Scientist: This site on the archaeal large ribosomal subunit protein uL23 mixes acidic side chains, lysines, exposed backbone and hydrophobic patches. How does an antibody Fv grip a surface so much of which is comfortable in water?

The target is: MKVKMILKRPVASEKAVLEMEKNVVYFIVDKNARKDEIKDEFEEIYGVKVEKVNTILTFKGEKKAMVRLSDKYKAEDIATKLGIV

The starting design is: VH: DVQLQESGPSLVKPSQTLSLTCSVTGDSISNRSWSWIRKFPGNRLEYMGYVSSIGFTFYNPSLKSRISITRDTSKNQYYLDLNSVTTEDTATYYCANYLPRYWGQGTLVTVSA VL: DIVLTQSPATLSVTPGNSVSLSCRASQSVGSDLHWYQQKSHESPRLLIKYASNRLSGIPSRFRGRGRGTRFRLSINSVETEDFGMYFCQQDKSDIFTFGGGTKLEIK

Co-folded model of the target and the binder:
Amino acid sequence: MKVKMILKRPVASEKAVLEMEKNVVYFIVDKNARKDEIKDEFEEIYGVKVEKVNTILTFKGEKKAMVRLSDKYKAEDIATKLGIV
Amino acid sequence: DVQLQESGPSLVKPSQTLSLTCSVTGDSISNRSWSWIRKFPGNRLEYMGYVSSIGFTFYNPSLKSRISITRDTSKNQYYLDLNSVTTEDTATYYCANYLPRYWGQGTLVTVSA
Amino acid sequence: DIVLTQSPATLSVTPGNSVSLSCRASQSVGSDLHWYQQKSHESPRLLIKYASNRLSGIPSRFRGRGRGTRFRLSINSVETEDFGMYFCQQDKSDIFTFGGGTKLEIK
């Protein structure tokens, strides 16, 4: 079975950076992706536990995911590896 | 299609290091987290640990000082090293992805003098 | 560690009858409980994710339910291909654990 990429790119806006203090990482994801699929792929790629995923459709028609990590993991560590801080 | 194949010795002596290789095809190992799982005689499964796409590792505390999981992205392989083995480490060893969903065929490793 | 206790250890059934397998967690795992099938000489096969989400290609006779500490896997009208081991697994905690399994065998 081929792996389908649900996570497209991180978001580095001012709000996204501020939300890292709440242990949240912002990603643009496939517009048809469900929250459980986003959680699975995020955990699968980064090897961390996701506590919660919220999604919103942007005005550009993209789906933005707000991925909150379990307290044992730091959103800043992910952001550093992705080069967004 | 993601496929995983374990390779390594089938017999290891006590106190030695058990070293296994997982060869992955159908995806780059840098895109996912990869795990080792073993099944003991009697059908008990144990999640041993994983290595993530960003180099984070997690090891089951029961194996803490004995286990190492590493990878070589140029060969699209990742590895299990289990130090100081005893006969209680005799098991079928599987490589798999993090969740897991994709499993190798498994390789029986016997630890015996 | 979150301990998963599966019951019964062995379940004998005549093909065509229905069965229910139990998995209990020592503490809440929410819906982060998954079901695997393993036939002799095969690798485990994921059937159900998140307690109730059947994977593509898994027959509809397999149904999962539960949340928190109590979970069940039901198999309606068991077929001969269904015999084997069934494991539950949790990934709520950092240490993923499996249940001890239920052997489904022909009566």
């Amino acid at each position: 079975m081929k792996v389908k990429m649900i996570l497209k790119r991180p978001v580095a806006s001012e709000k996204a950076v501020l939300e890292m203090e709440k242990n949240v990482v912002y990603f643009i994801v496939d517009k048809n992706a469900r929250k459980d699929e986003i959680k699975d792929e995020f955990e699968e790629i980064y090897g961390v536990k996701v506590e919660k995923v919220n999604t919103i459709l942007t005005f550009k028609g993209e789906k933005k995911a707000m991925v909150r990590l379990s307290d044992k993991y730091k959103a800043e560590d992910i952001a550093t590896k992705l080069g967004i801080v | 299609d993601v496929q995983l194949q374990e390779s390594g010795p089938s017999l290891v002596k006590p106190s030695q290091t058990l070293s296994l290789t997982c060869s992955v095809t159908g995806d780059s190992i840098s895109n996912r987290s990869w795990s080792w799982i073993r099944k003991f005689p009697g059908n008990r499964l144990e999640y041993m640990g994983y290595v993530s796409s960003i180099g984070f590792t997690f090891y089951n505390p029961s194996l803490k000082s004995r286990i190492s999981i590493t990878r070589d992205t140029s060969k699209n392989q990742y590895y299990l090293d289990l130090n100081s083995v005893t006969t209680e480490d005799t098991a079928t060893y599987y490589c798999a992805n993090y969740l897991p969903r994709y499993w190798g065929q498994g390789t029986l490793v016997t630890v015996s003098a | 560690d979150i301990v998963l206790t599966q019951s019964p250890a062995t379940l004998s059934v005549t093909p065509g009858n229905s069965v229910s397998l139990s998995c209990r967690a020592s503490q809440s795992v929410g819906s982060d409980l998954h079901w695997y099938q393993q036939k002799s000489h095969e690798s485990p096969r994921l059937l159900i994710k998140y307690a109730s989400n059947r994977l593509s290609g898994i027959p509809s006779r397999f149904r999962g339910r539960g949340r928190g500490t109590r979970f069940r896997l039901s198999i309606n009208s068991v077929e001969t291909e269904d015999f084997g081991m069934y494991f539950c697994q949790q990934d709520k905690s950092d240490i993923f654990t499996f249940g001890g399994g239920t052997k489904l065998e022909i009566k």

Colleague: Binding is estimated here from computed structures, and neither structures nor outcomes have been measured. Numbering is sequential along each chain. Binder residues carry HC or LC, for heavy or light chain; all others are the target's.

Scientist: What would you anticipate from HC S52→R + HC S53→P + LC Y50→Q?

Colleague: A large predicted decline, with no reliable binding pose. In CDR-H2, HC S52 grazes Y46 and G47, while HC S53 hydrogen-bonds to the I45 backbone. LC Y50, in CDR-L2, bonds to D40. Proline cannot donate hydrogen bonds, but this round can't single out a cause.

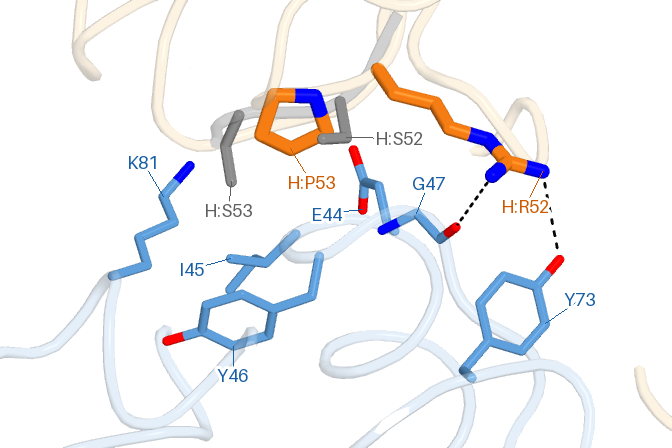
HC S52→R + HC S53→P near I45, Y46 and G47, with old side chains gray, new ones orange and target residues blue. Throughout, dashed lines are the polar contacts of just the one model drawn; a bond that most other predictions lack is treated as absent in the text.

Scientist: HC S33→Y + HC Y98→N + HC R101→M: keep or toss?

Colleague: Toss; predicted binding is far worse, and the pose becomes uncertain. HC S33 in CDR-H1 bonds to the backbone of E44, I45 and G47. In CDR-H3, HC Y98 lies against E43, E44 and G47, and HC R101 against M1. Any of these mutations could be responsible.

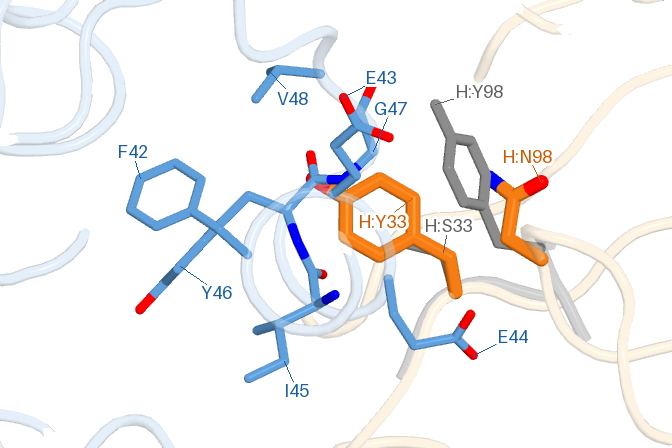
HC S33→Y + HC Y98→N overlaid on the earlier pose, near E43, E44 and G47.

Scientist: Does HC N97→L compromise binding?

Colleague: No, it's a predicted improvement, and becomes the working design. This CDR-H3 leucine gives up asparagine's hydrogen bond to E44 but still rests against it and also reaches M1, plausibly a good partner for a nonpolar side chain. Some packing elsewhere goes, while the HC Y98 backbone gains a bond to E44 and HC L99 meets E43.

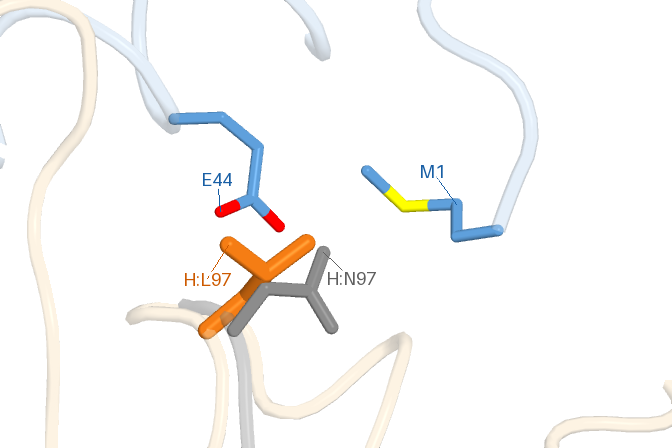
HC N97→L beside M1 and E44.

Scientist: Does HC S52→E + HC F56→W + LC D91→Q loosen the hold?

Colleague: Yes, the predicted hold drops sharply, and no clear pose emerges. HC F56 in CDR-H2 packs against V48, Y73 and D77. LC D91 in CDR-L3 sits near the like-charged E43 but forms a salt bridge with target K49, so glutamine would sacrifice attraction along with repulsion. Both HC mutations add bulk, and the effects can't be separated.

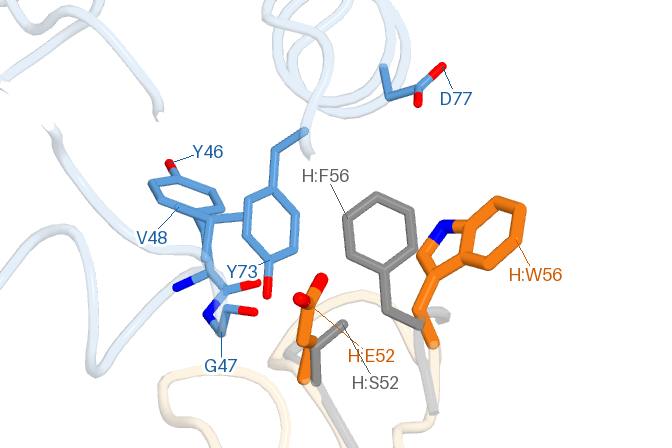
HC S52→E + HC F56→W overlaid on the earlier pose, near Y46, V48 and Y73.

Scientist: Is the binder improved by HC L99→I?

Colleague: It appears not; predicted binding is much worse. Leucine in CDR-H3 contacts E43 and E44, and its backbone bonds to E44. Isoleucine keeps only the E43 contact, and the HC Y98 bond to E44 also goes. Branching nearer the backbone may distort the loop.

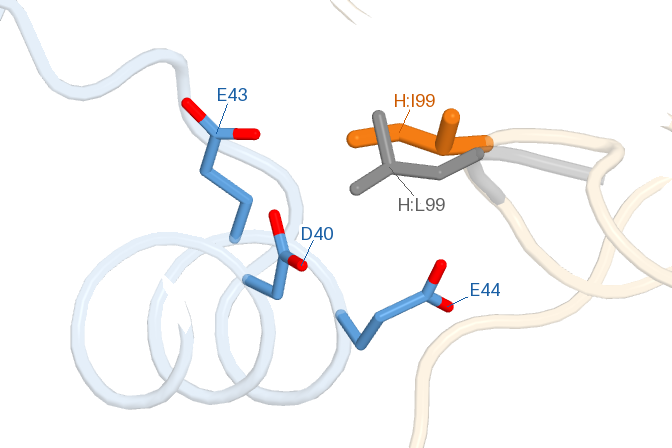
HC L99→I near D40, E43 and E44.

Scientist: What would you expect from HC F56→I?

Colleague: A predicted decline. The ring touches V48, Y73 and D77, whereas isoleucine finds no lasting partner, perhaps lacking the reach in this setting. HC S53 regains contacts with I45, but the LC K49 salt bridge to D36 is lost.

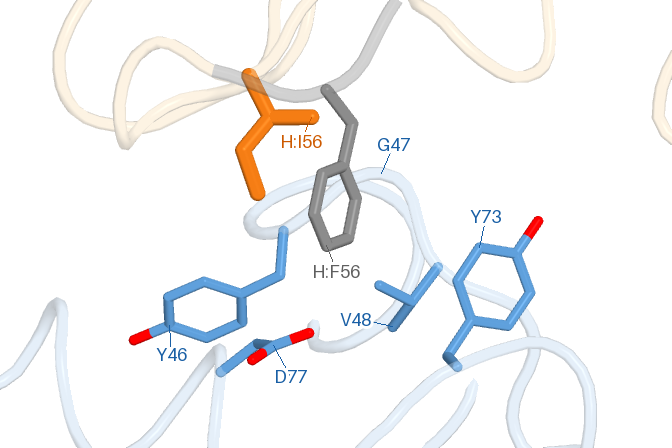
HC F56→I near V48, Y73 and D77.

Scientist: Keep or toss HC R32→I?

Colleague: Toss; modelled binding falls steeply, with no dependable pose. This CDR-H1 arginine only brushes V3, K4, E41, E44 and I45, so direct contacts explain little. Its positive charge may suit the nearby glutamates.

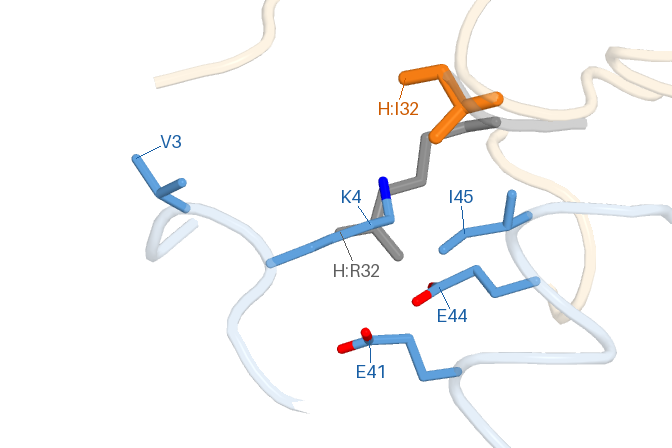
HC R32→I near V3, E41 and E44.

Scientist: Does HC S52→L compromise the working design?

Colleague: Yes, severely, with the prediction unable to settle on a pose. Serine scarcely meets Y46 and G47. Arginine and glutamate here accompanied similar losses, so there may be room only for a small residue.

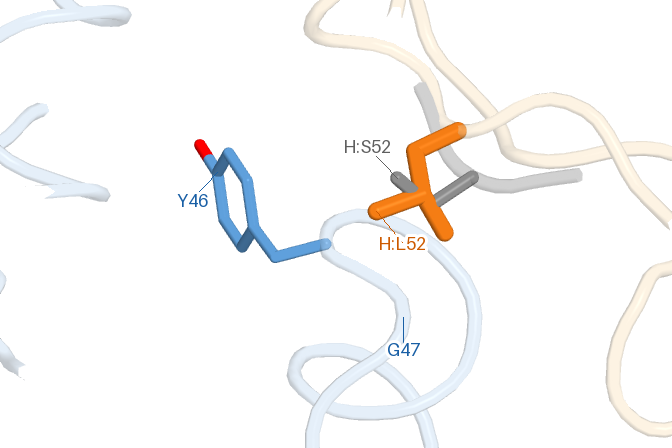
HC S52→L beside Y46 and G47.

Scientist: Does HC Y98→D reduce the hold?

Colleague: Yes, the computed hold is far weaker and the placement uncertain. Tyrosine covers E43, G47 and V48 and bonds to the V48 backbone. Aspartate would give up that broad surface and put negative charge near E43 and E44, which probably repel it.

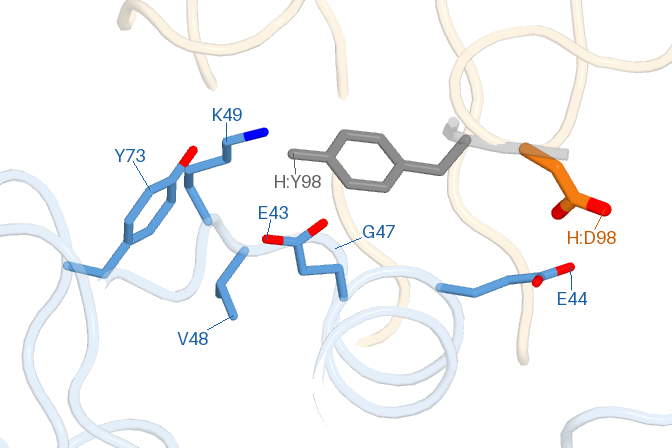
HC Y98→D near E43, E44, G47 and V48.

Scientist: Is HC G26→M an improvement?

Colleague: It appears not; predicted binding worsens. This CDR-H1 glycine just grazes V3, and methionine makes no stable contact. Packing also disappears between HC V2 and M1, and between HC L99 and the E43–E44 pair, hinting that glycine helps shape the binder.

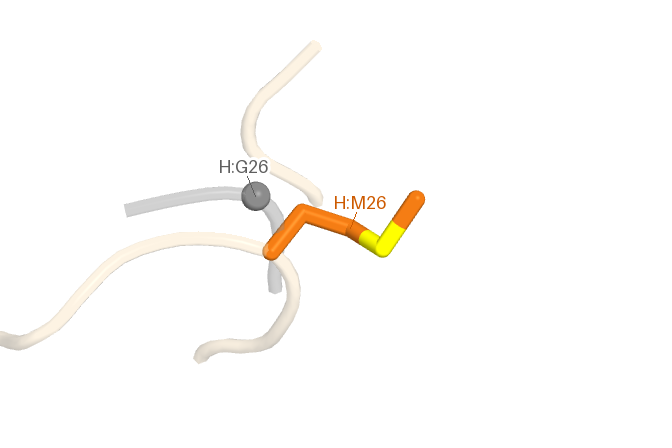
HC G26→M, with no target residue close enough to draw.

Scientist: What do you anticipate for LC Y50→L?

Colleague: A steep predicted decline, without a trustworthy pose. Tyrosine lies against K39 and D40 and hydrogen-bonds to D40. Leucine has neither ring nor hydroxyl, and this charged patch may want both.

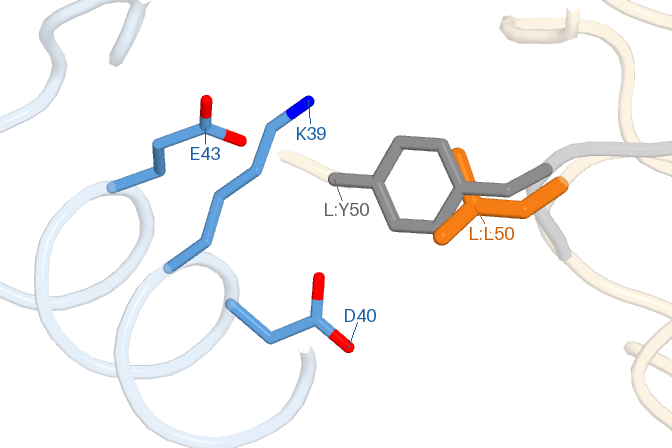
LC Y50→L near K39, D40 and E43.

Scientist: HC S33→R: keep or toss?

Colleague: Toss; binding is predicted to be far worse, and no pose is convincing. Serine nestles against the backbone of E44, I45 and G47 at a helix end. Arginine might seem suited to the acidic neighbors, but is probably too long.

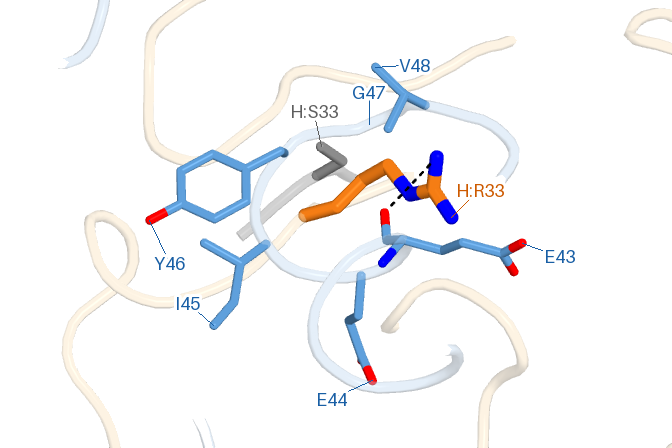
HC S33→R near E44, I45 and G47.

Scientist: Does HC S33→A compromise binding?

Colleague: Yes, heavily, by prediction. Alanine keeps the backbone-to-backbone bond with E44 but loses the bonds to I45 and G47. Although HC R32 gains contacts, HC L97 and HC Y98 lose theirs with E44. Being small seems insufficient; the hydroxyl likely matters.

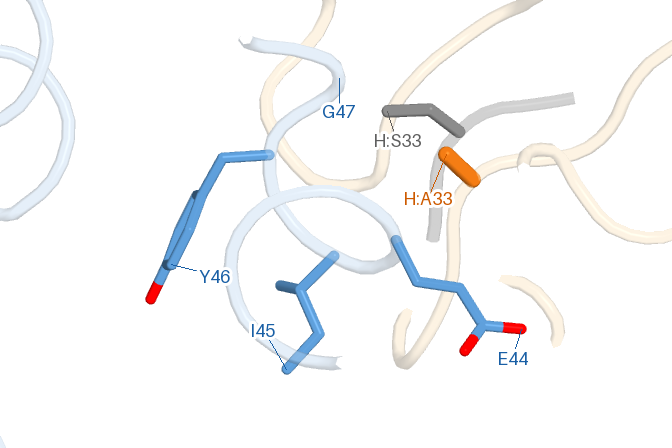
HC S33→A near E44, I45 and G47.

Scientist: Does HC S33→W weaken the hold?

Colleague: Yes, the modelled hold weakens greatly, leaving the pose unresolved. Tryptophan is unlikely to fit where serine meets the target backbone. Together, these variants suggest a need for both small size and hydrogen bonding.

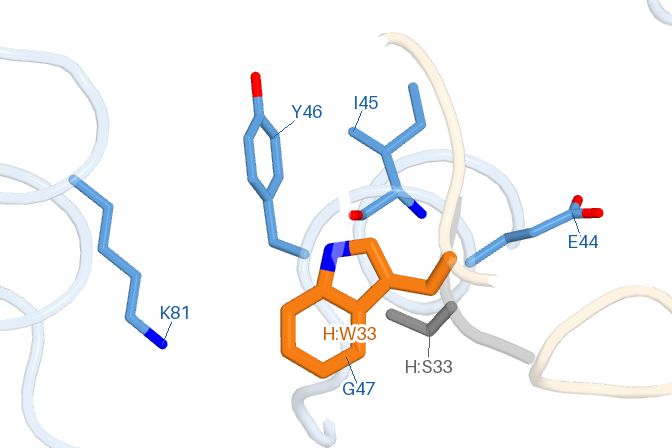
HC S33→W near I45, Y46 and G47.

Scientist: Is the binder improved by LC D94→P?

Colleague: It appears so, by a large predicted margin, and this becomes the working design. The CDR-L3 aspartate's salt bridge to K72 goes, and proline only skims K72 and Y73. LC F96 now packs against target K49, while HC F56 leaves V48 and Y73. These contacts hardly explain the gain; proline may stiffen the loop in a useful shape.

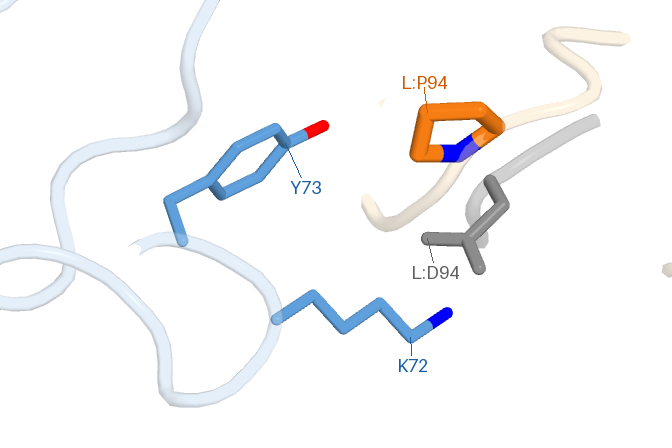
LC D94→P beside K72 and Y73.

Scientist: What would you expect from LC S93→Q?

Colleague: Essentially no predicted change, so serine stays. Both residues merely brush K72, suggesting that this CDR-L3 side chain contributes little.

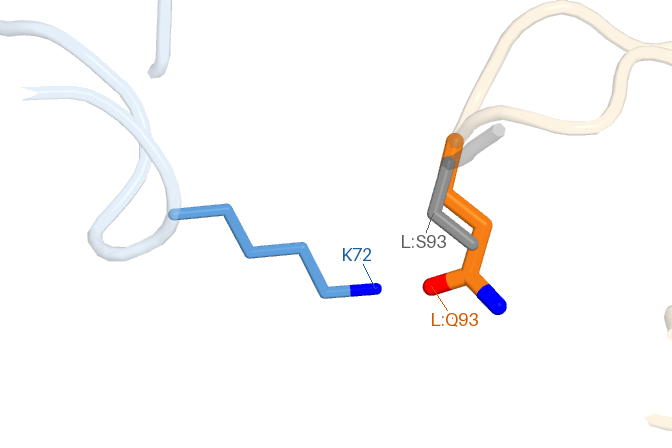
LC S93→Q beside K72.

Scientist: Keep or toss HC I54→F + HC F56→I + LC N53→T?

Colleague: Keep; predicted binding improves, and all three enter the working design. At HC position 54 in CDR-H2, phenylalanine retains Y46 and K81 and trades I78 for L82, a largely nonpolar patch that could suit a ring. HC position 56 switches from D77 to K81, and LC position 53 in CDR-L2 loses a faint contact with D36. HC F56→I alone lowered predicted binding earlier, so context may matter, but no single mutation can take the credit.

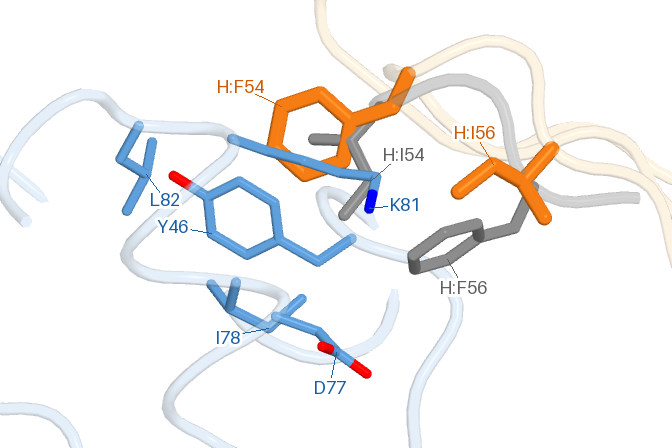
HC I54→F + HC F56→I near Y46, K81 and L82.

Scientist: Does HC S33→R + HC F54→W + HC I56→D compromise binding?

Colleague: Yes, predicted binding is far worse, with no credible pose. The mutations replace serine's backbone-binding hydroxyl, enlarge the ring against Y46, K81 and L82, and put charge where isoleucine meets K81. HC S33→R did comparable damage alone, so the other two can't be judged.

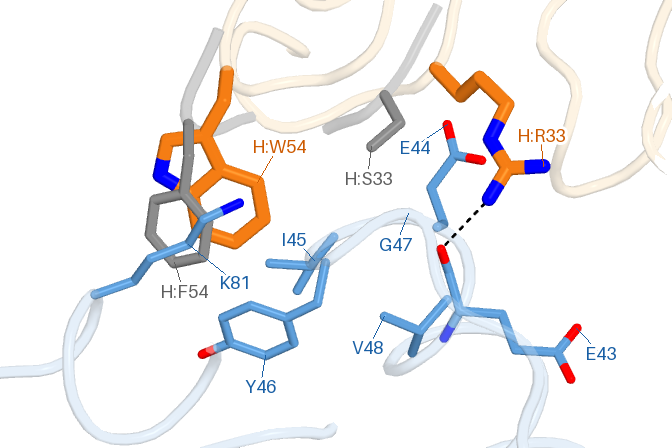
HC S33→R + HC F54→W near E44, Y46, G47 and K81.

Scientist: Which design comes out best overall?

Colleague: The one carrying HC I54→F + HC F56→I + HC N97→L + LC N53→T + LC D94→P. Its predicted binding is far better than the start's, and its modelled interface is confident.

Its sequence is: VH: DVQLQESGPSLVKPSQTLSLTCSVTGDSISNRSWSWIRKFPGNRLEYMGYVSSFGITFYNPSLKSRISITRDTSKNQYYLDLNSVTTEDTATYYCALYLPRYWGQGTLVTVSA VL: DIVLTQSPATLSVTPGNSVSLSCRASQSVGSDLHWYQQKSHESPRLLIKYASTRLSGIPSRFRGRGRGTRFRLSINSVETEDFGMYFCQQDKSPIFTFGGGTKLEIK

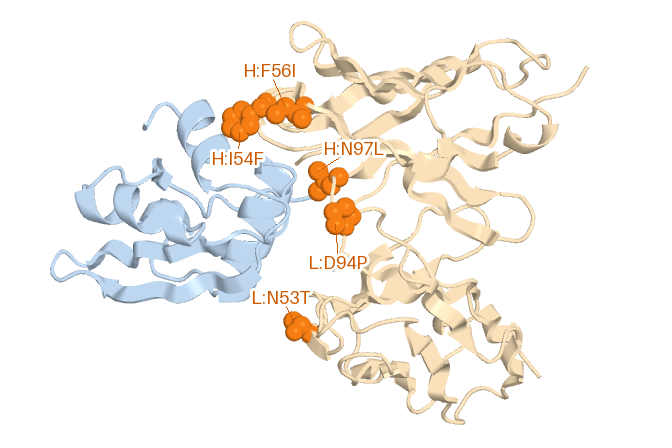
The final complex, with target pale blue, binder pale orange and mutated side chains as orange spheres.

Scientist: So what does this target want from a binder?

Colleague: The predictions favor close hydrogen bonding to the backbone from E44 to V48, through HC S33, HC S53, HC Y50 and HC Y98. Around that, they favor nonpolar packing: leucines at HC positions 97 and 99 against M1, E43 and E44, and hydrophobic residues at HC positions 54 and 56 toward Y46, K81 and L82.

The light chain supplies tyrosine at position 50 for D40, and proline at 94. Its modelled salt bridges pair LC D32 with K39, LC K49 with D36 and D40, and LC D91 with target K49.

The predictions argue against bulk at HC positions 26, 33 and 52, losing the HC S33 hydroxyl, making HC R32 or LC Y50 purely hydrophobic, an acid at HC position 98, and isoleucine at HC position 99.